Designing a nanobody against ribosomal protein eL30

The surface this nanobody covers is a patch of loops and neighbouring helices, where exposed hydrophobic side chains lie among lysines and polar backbone groups. The target is large ribosomal subunit protein eL30 from an unclassified Candidatus Altiarchaeales archaeon. All structures and outcomes here are computed, and none is an experimental measurement.

Target sequence: MKELKQKLGTAVKTGKLAIGSKNVIKLLLNGTSKMIILSVNCPKDLKEKIVYYCRLAEVPCHTAKSSGMEIGAACGKPFNISALAVIQEGDSTILDLAR

Starting nanobody: QVQLVESGGGLVQAGGSLRLSCAASGFTISNYVAGWYRQAPGKEREFVAAINASGSSTYYADSVKGRFTISRDNAKNTVYLQMNSLKPEDTAVYYCAVYEIKDDYDDYTAEYWGQGTQVTVSS

A model of the two together, with the target as the first chain:
Amino acid sequence: MKELKQKLGTAVKTGKLAIGSKNVIKLLLNGTSKMIILSVNCPKDLKEKIVYYCRLAEVPCHTAKSSGMEIGAACGKPFNISALAVIQEGDSTILDLAR
Amino acid sequence: QVQLVESGGGLVQAGGSLRLSCAASGFTISNYVAGWYRQAPGKEREFVAAINASGSSTYYADSVKGRFTISRDNAKNTVYLQMNSLKPEDTAVYYCAVYEIKDDYDDYTAEYWGQGTQVTVSS
Repeated sequence: MKELKQKLGTAVKTGKLAIGSKNVIKLLLNGTSKMIILSVNCPKDLKEKIVYYCRLAEVPCHTAKSSGMEIGAACGKPFNISALAVIQEGDSTILDLAR
Repeated sequence: QVQLVESGGGLVQAGGSLRLSCAASGFTISNYVAGWYRQAPGKEREFVAAINASGSSTYYADSVKGRFTISRDNAKNTVYLQMNSLKPEDTAVYYCAVYEIKDDYDDYTAEYWGQGTQVTVSS
């Protein structure tokens, strides 16, 4: 939790994230991203869809132990984030979660 | 002309209380989620509290749980932060922000921020 919060905070400031499941799916179908992060409470149907697209796009998918509200707060947003895409990690070590 | 204006900041002794207001003009916040954030000198801005559009669901940073209460009055187009049991470490500029959420999942179409209000808690 504390480690993910720090990585997301740095990625938001120095890198580029796409927030939201709609944006994640769009990037998996029509763009590029380095990694997808899902909340622990991402709805099952949505998680299965995103994992499938990640396999097709060969993009790493990490399911965090954090809730969508915790991820939202870490990204500076006052709402639940079920999924986000890392487009550029910036100065963060967030891509280490893919291992 | 879209604006969010925070008010209610000031100087207060430790243990005291303040109530911050965030009034929207130029748009209606009833479809917006809202949050409060703060930034102390030399530190990064941090999340404080969030409230959904209806006001039925709230979320708090661990450092303020039990002491701060976020609320809203959509008829008055305003979001509030009641801050009780204030500590010197609560000293910061407090910002409100609102986000318009338009689909079944975590996407937003609009984002507005206030200019901030200073809260200073003396020991």

Numbering is sequential along each chain, not by an antibody scheme. At the start, binder residues Val33, Ala50, Tyr99, Ile101 and Tyr108 gather around the target's Lys77–Pro78–Phe79 loop. Binder Phe47 and Tyr59 lie against the target helix bearing Met69, Glu70 and Ala73, while binder Asp106 hydrogen-bonds to target Ser21, Ser82 and Ala83. Each trial edits the baseline, the best design so far, and is compared with it.

Trial 1. V33P, in CDR1, is expected to enhance affinity. Valine touches target Pro78 and Phe79, whereas proline touches only Phe79. Elsewhere, binder Tyr105 gains backbone hydrogen bonds to target Ser21, and binder Asp106 loses its bond to Ala83. Proline may offer a compact, rigid surface to the aromatic ring. This design becomes the baseline.

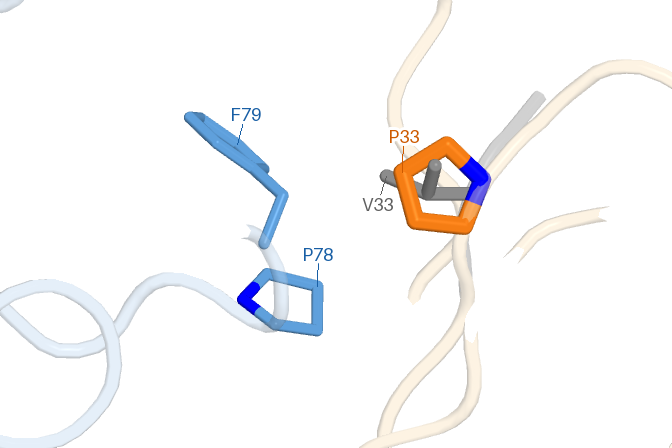
V33P beside target Pro78 and Phe79, with the old side chain gray, the new one orange and target residues blue. Only one of the repeated predictions is pictured each time, with dashes for its possible hydrogen bonds; the discussion ignores those that don't recur across predictions.

Trial 2. G35A/A50S/Y59F is expected to reduce affinity sharply. In the baseline, CDR1 Gly35 grazes target Pro78, CDR2 Ala50 rests against it, and CDR2 Tyr59 meets target Glu70 and Ala73. The variant has no reliably modelled pose. Added bulk or polarity near Pro78 could be responsible, but the edits cannot be separated, and all are dropped.

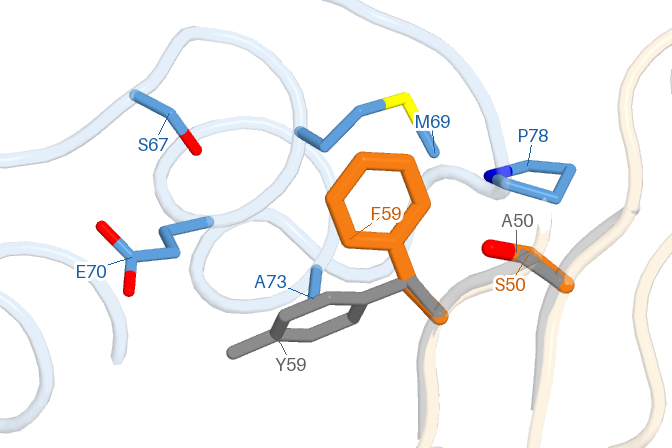
Y59F and A50S laid onto the earlier design's pose, with target Met69, Glu70, Ala73 and Pro78.

Trial 3. Y59V is expected to enhance affinity, and it enters the baseline. Valine keeps tyrosine's contacts with target Glu70 and Ala73 and adds Met69, although binder Glu44 stops packing against target Lys13. A short, branched hydrocarbon plausibly fits this helix face better than a long aromatic side chain.

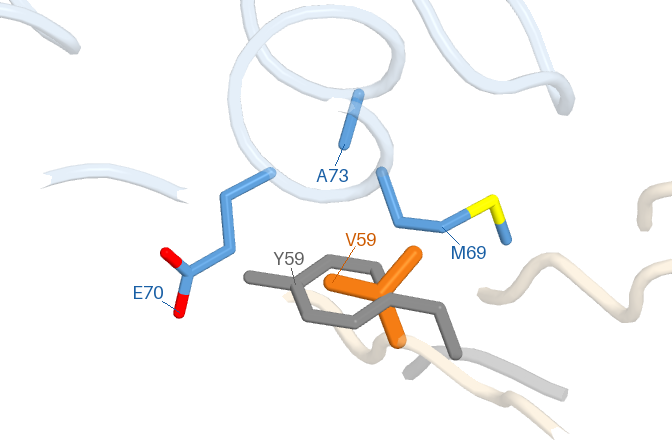
Y59V against target Met69, Glu70 and Ala73.

Trial 4. With D106S, in CDR3, predicted affinity is about unchanged. Aspartate touches target Gly20 and hydrogen-bonds to the backbone of Ser21 and Ser82. Serine instead touches target Phe79 and bonds to the backbone of Asn80. One small polar arrangement seems to substitute for another. Asp106 stays.

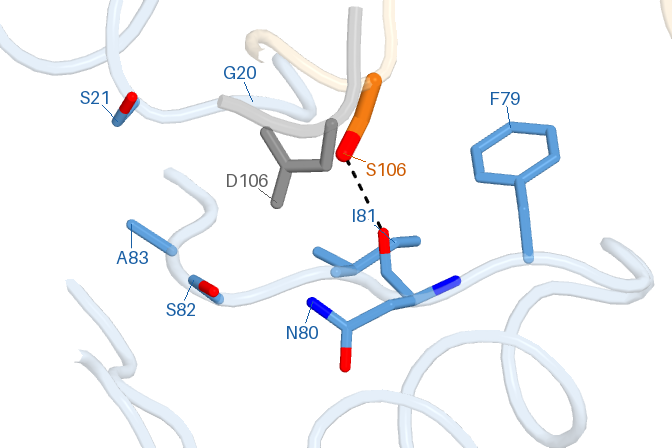
D106S among target Gly20, Ser21 and Phe79 through Ala83.

Trial 5. Y99F, in CDR3, is expected to reduce affinity. Both rings lie against target Lys77, Pro78 and Phe79, so the contacts do not explain the loss. The missing hydroxyl presumably contributes something, although no hydrogen bond from it to the target is seen. The baseline keeps tyrosine.

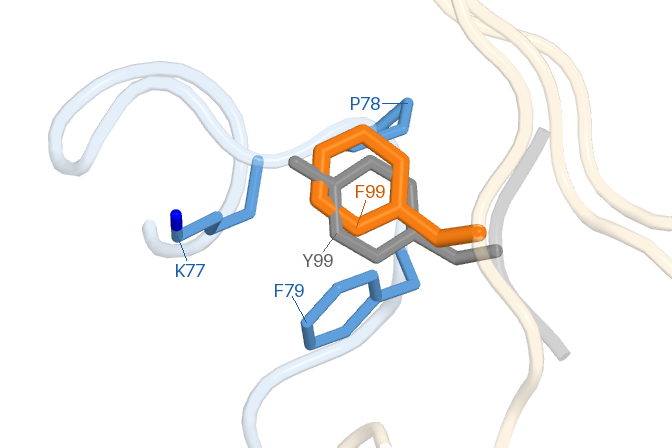
Y99F beside target Lys77, Pro78 and Phe79.

Trial 6. A large drop in affinity is predicted for G35A/D103N/D107L. Beforehand, binder Gly35 skims target Pro78, CDR3 Asp103 has no steady partner, and CDR3 Asp107 brushes target Ile19 and Asn23. Afterwards no dependable pose emerges. Sharing G35A with trial 2 makes that edit a suspect, but removing negative charge near a lysine-bearing surface could also matter. None is kept.

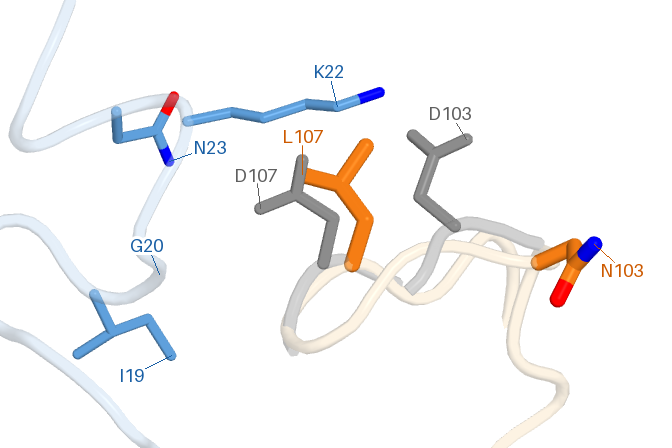
D107L and D103N, with target Ile19, Gly20, Lys22 and Asn23.

Trial 7. Y99N is expected to reduce affinity greatly and is discarded. Tyrosine's contacts with target Lys77, Pro78 and Phe79 give way to an uncertain pose. Asparagine can form hydrogen bonds, but it probably lacks the broad face needed to cover this loop.

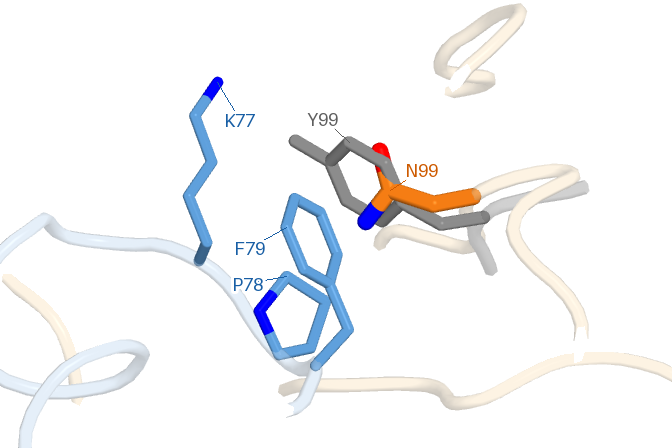
Y99N near target Lys77, Pro78 and Phe79.

Trial 8. For Y99P, too, the expectation is much lower affinity. The binder cannot be placed confidently once proline replaces the ring lying on target Lys77 through Phe79. Proline has little reach and may distort the base of CDR3. Together, the edits here suggest that both ring and hydroxyl matter, and Tyr99 remains.

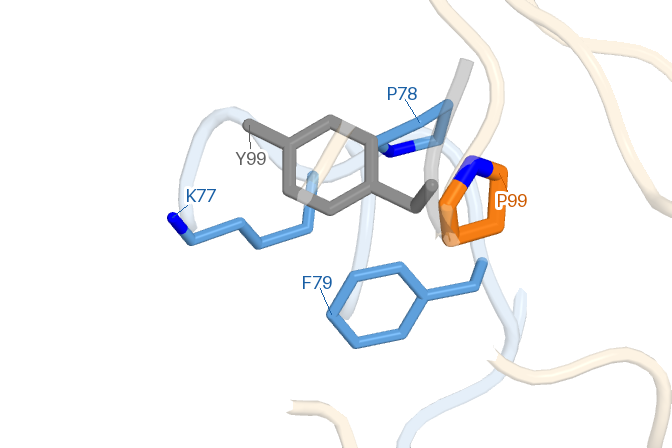
Y99P near the target's Lys77–Pro78–Phe79 loop.

Trial 9. P33V/A53P/A110K is expected to reduce affinity severely. Baseline Pro33 touches target Phe79, while CDR2 Ala53 and CDR3 Ala110 have no consistent target contacts. The variant yields no trustworthy pose. Valine at 33 is compatible with the starting complex, so that reversal alone seems an incomplete explanation. The baseline stands.

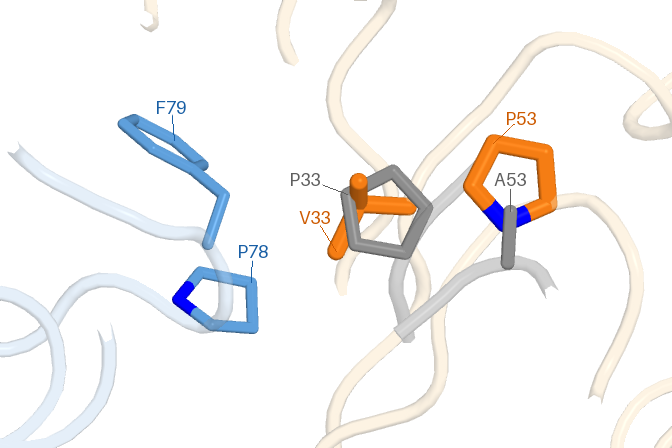
P33V and A53P, with target Pro78 and Phe79.

Trial 10. Y105H, in CDR3, leaves expected affinity essentially level. Tyrosine lies against target Ser21, Lys22 and Leu46 and makes a backbone-to-backbone hydrogen bond with Ser21. Histidine retains only the Lys22 contact, which suggests the others contribute little. The edit is not adopted.

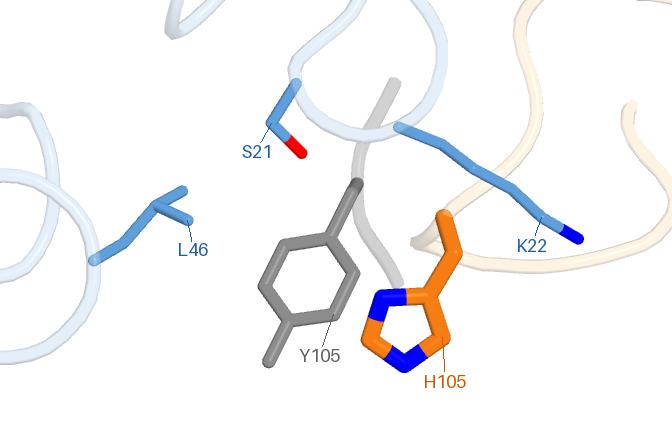
Y105H beside target Ser21, Lys22 and Leu46.

Trial 11. I101M, in CDR3, is expected to enhance affinity. Both residues contact target Phe79, and binder Asp106 now regains its hydrogen bond to the backbone of target Ala83. Flexible, unbranched methionine may mould to the aromatic ring and let the loop settle. Met101 joins the baseline.

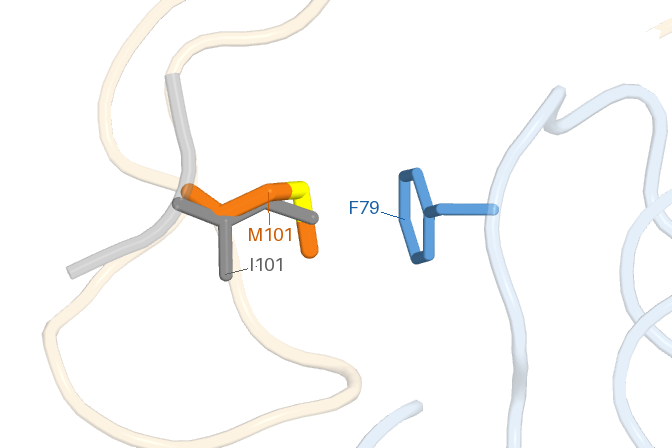
I101M against target Phe79.

Trial 12. P33L is expected to reduce affinity substantially. Proline sits against target Phe79, but with leucine the pose becomes unreliable. Because leucine is also nonpolar, its greater length or the loss of proline's rigidity is the likelier problem. Pro33 is retained.

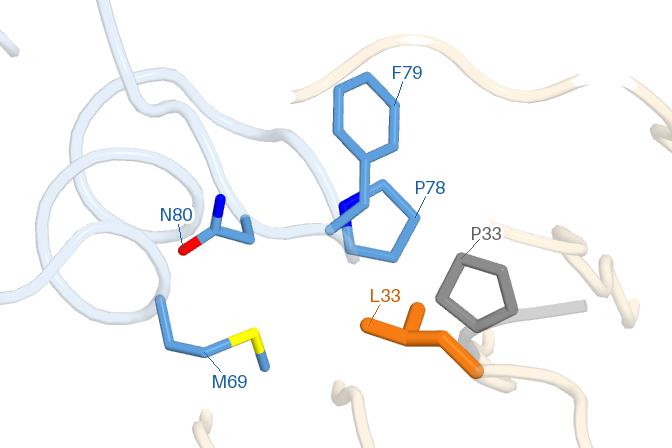
P33L near target Met69, Pro78, Phe79 and Asn80.

Trial 13. Little change in affinity is predicted for Y105F. The ring trades target Leu46 for Lys22. Meanwhile binder Tyr108 gains contact with target Lys77, and binder Asp62 loses a salt bridge to target Lys5. As with histidine, this position appears tolerant of a different ring. Tyr105 stays.

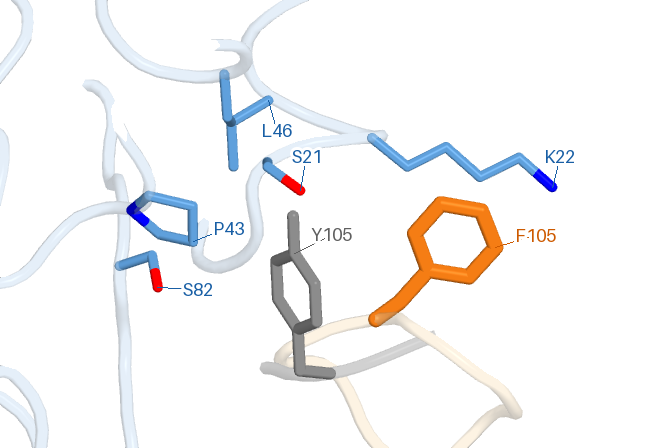
Y105F with target Ser21, Lys22, Pro43, Leu46 and Ser82.

Trial 14. D106Y is expected to reduce affinity and is set aside. Aspartate contacts target Gly20 and Ile81 and hydrogen-bonds to the backbone of Ser21, Ser82 and Ala83. Tyrosine only skims this region, and a new hydrogen bond from binder Tyr108 to target Lys77 apparently does not compensate. Given the serine result, poor fit and lost backbone bonds are likelier causes than lost charge.

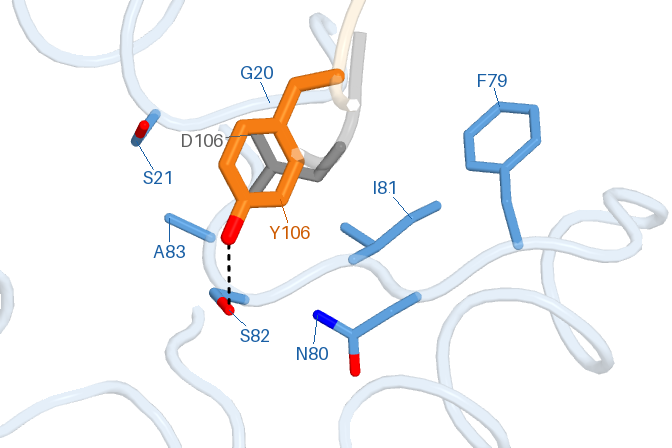
D106Y among target Gly20, Ser21 and Phe79 through Ala83.

Trial 15. Expected affinity holds roughly steady with D107E. Aspartate hardly reaches target Asn23, while the longer glutamate lies against target Lys22. The negative charge is preserved, and the extra reach seems to add little. The baseline keeps Asp107.

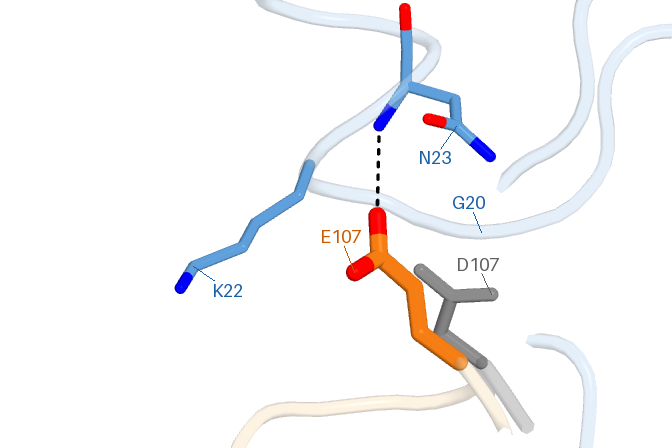
D107E near target Gly20, Lys22 and Asn23.

Trial 16. P33R is expected to reduce affinity steeply and is not carried forward. Proline's contact with target Phe79 is replaced by no well-defined pose. Arginine is long and charged, and alongside leucine it suggests that room here is limited.

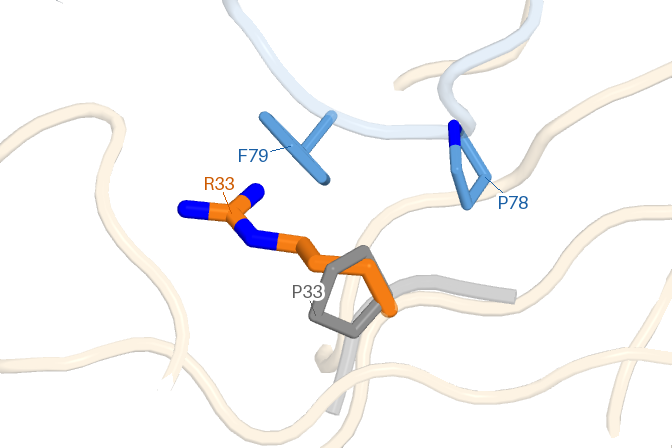
P33R near target Pro78 and Phe79.

Trial 17. P33A/A53P/Y108A is expected to enhance affinity and becomes the baseline. The alanines at 33 and CDR3 position 108 preserve their predecessors' contact with target Phe79, while position 53 still has no steady partner. Binder Asn52 now reaches target Met69, and binder Tyr105 touches target Pro43 and hydrogen-bonds through its backbone to Asn80. Binder Tyr99 loses contact with target Lys77. Smaller side chains may allow closer seating, but no single edit can be credited. A53P is tolerated here, which shifts suspicion in trial 9 toward A110K or that particular combination.

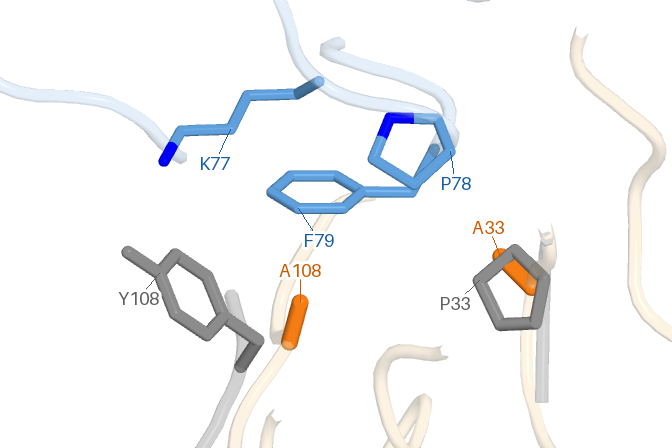
P33A and Y108A around target Lys77, Pro78 and Phe79.

The design from trial 17 is the best overall, with a confidently modelled interface and predicted affinity far above that of the start. Its net edits are V33A/A53P/Y59V/I101M/Y108A.

Final nanobody: QVQLVESGGGLVQAGGSLRLSCAASGFTISNYAAGWYRQAPGKEREFVAAINPSGSSTVYADSVKGRFTISRDNAKNTVYLQMNSLKPEDTAVYYCAVYEMKDDYDDATAEYWGQGTQVTVSS

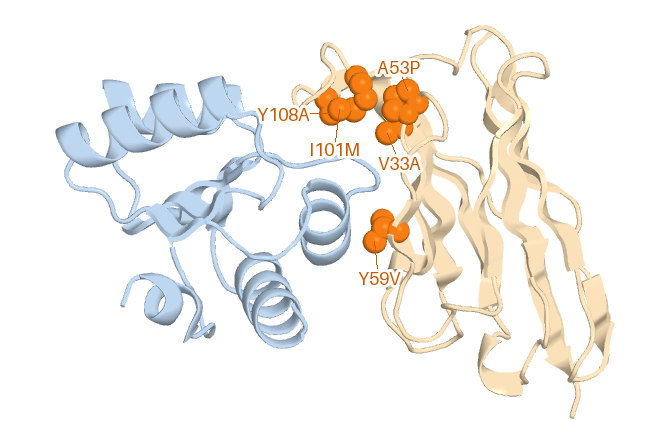
The final complex, with the target pale blue, the binder pale orange and side chains differing from the start as orange spheres.

The predictions favor a binder that closely surrounds target Pro78 and Phe79, using tyrosine at 99, flexible methionine at 101 and a compact residue, proline or alanine, at 33. Alanine suffices at 108 in the final combination. Against the target's Met69–Ala73 helix, they favor valine over tyrosine at binder position 59. At 106 they favor a small polar side chain that can bond to target backbone, while 105 accepts several rings and 107 either acidic residue.

Around this core, the final model has binder Tyr37 hydrogen-bonding to target Gly76 and binder Phe47 resting on Ala73. Binder Glu44, Asp62 and Asp107 form salt bridges with target Lys13, Lys5 and Lys22, respectively, though their individual contributions are not isolated. The predictions argue against long side chains at 33, every tested replacement of Tyr99 and a bulky ring at 106. They also suggest keeping Gly35, with less certainty, since it is only ever changed alongside other residues.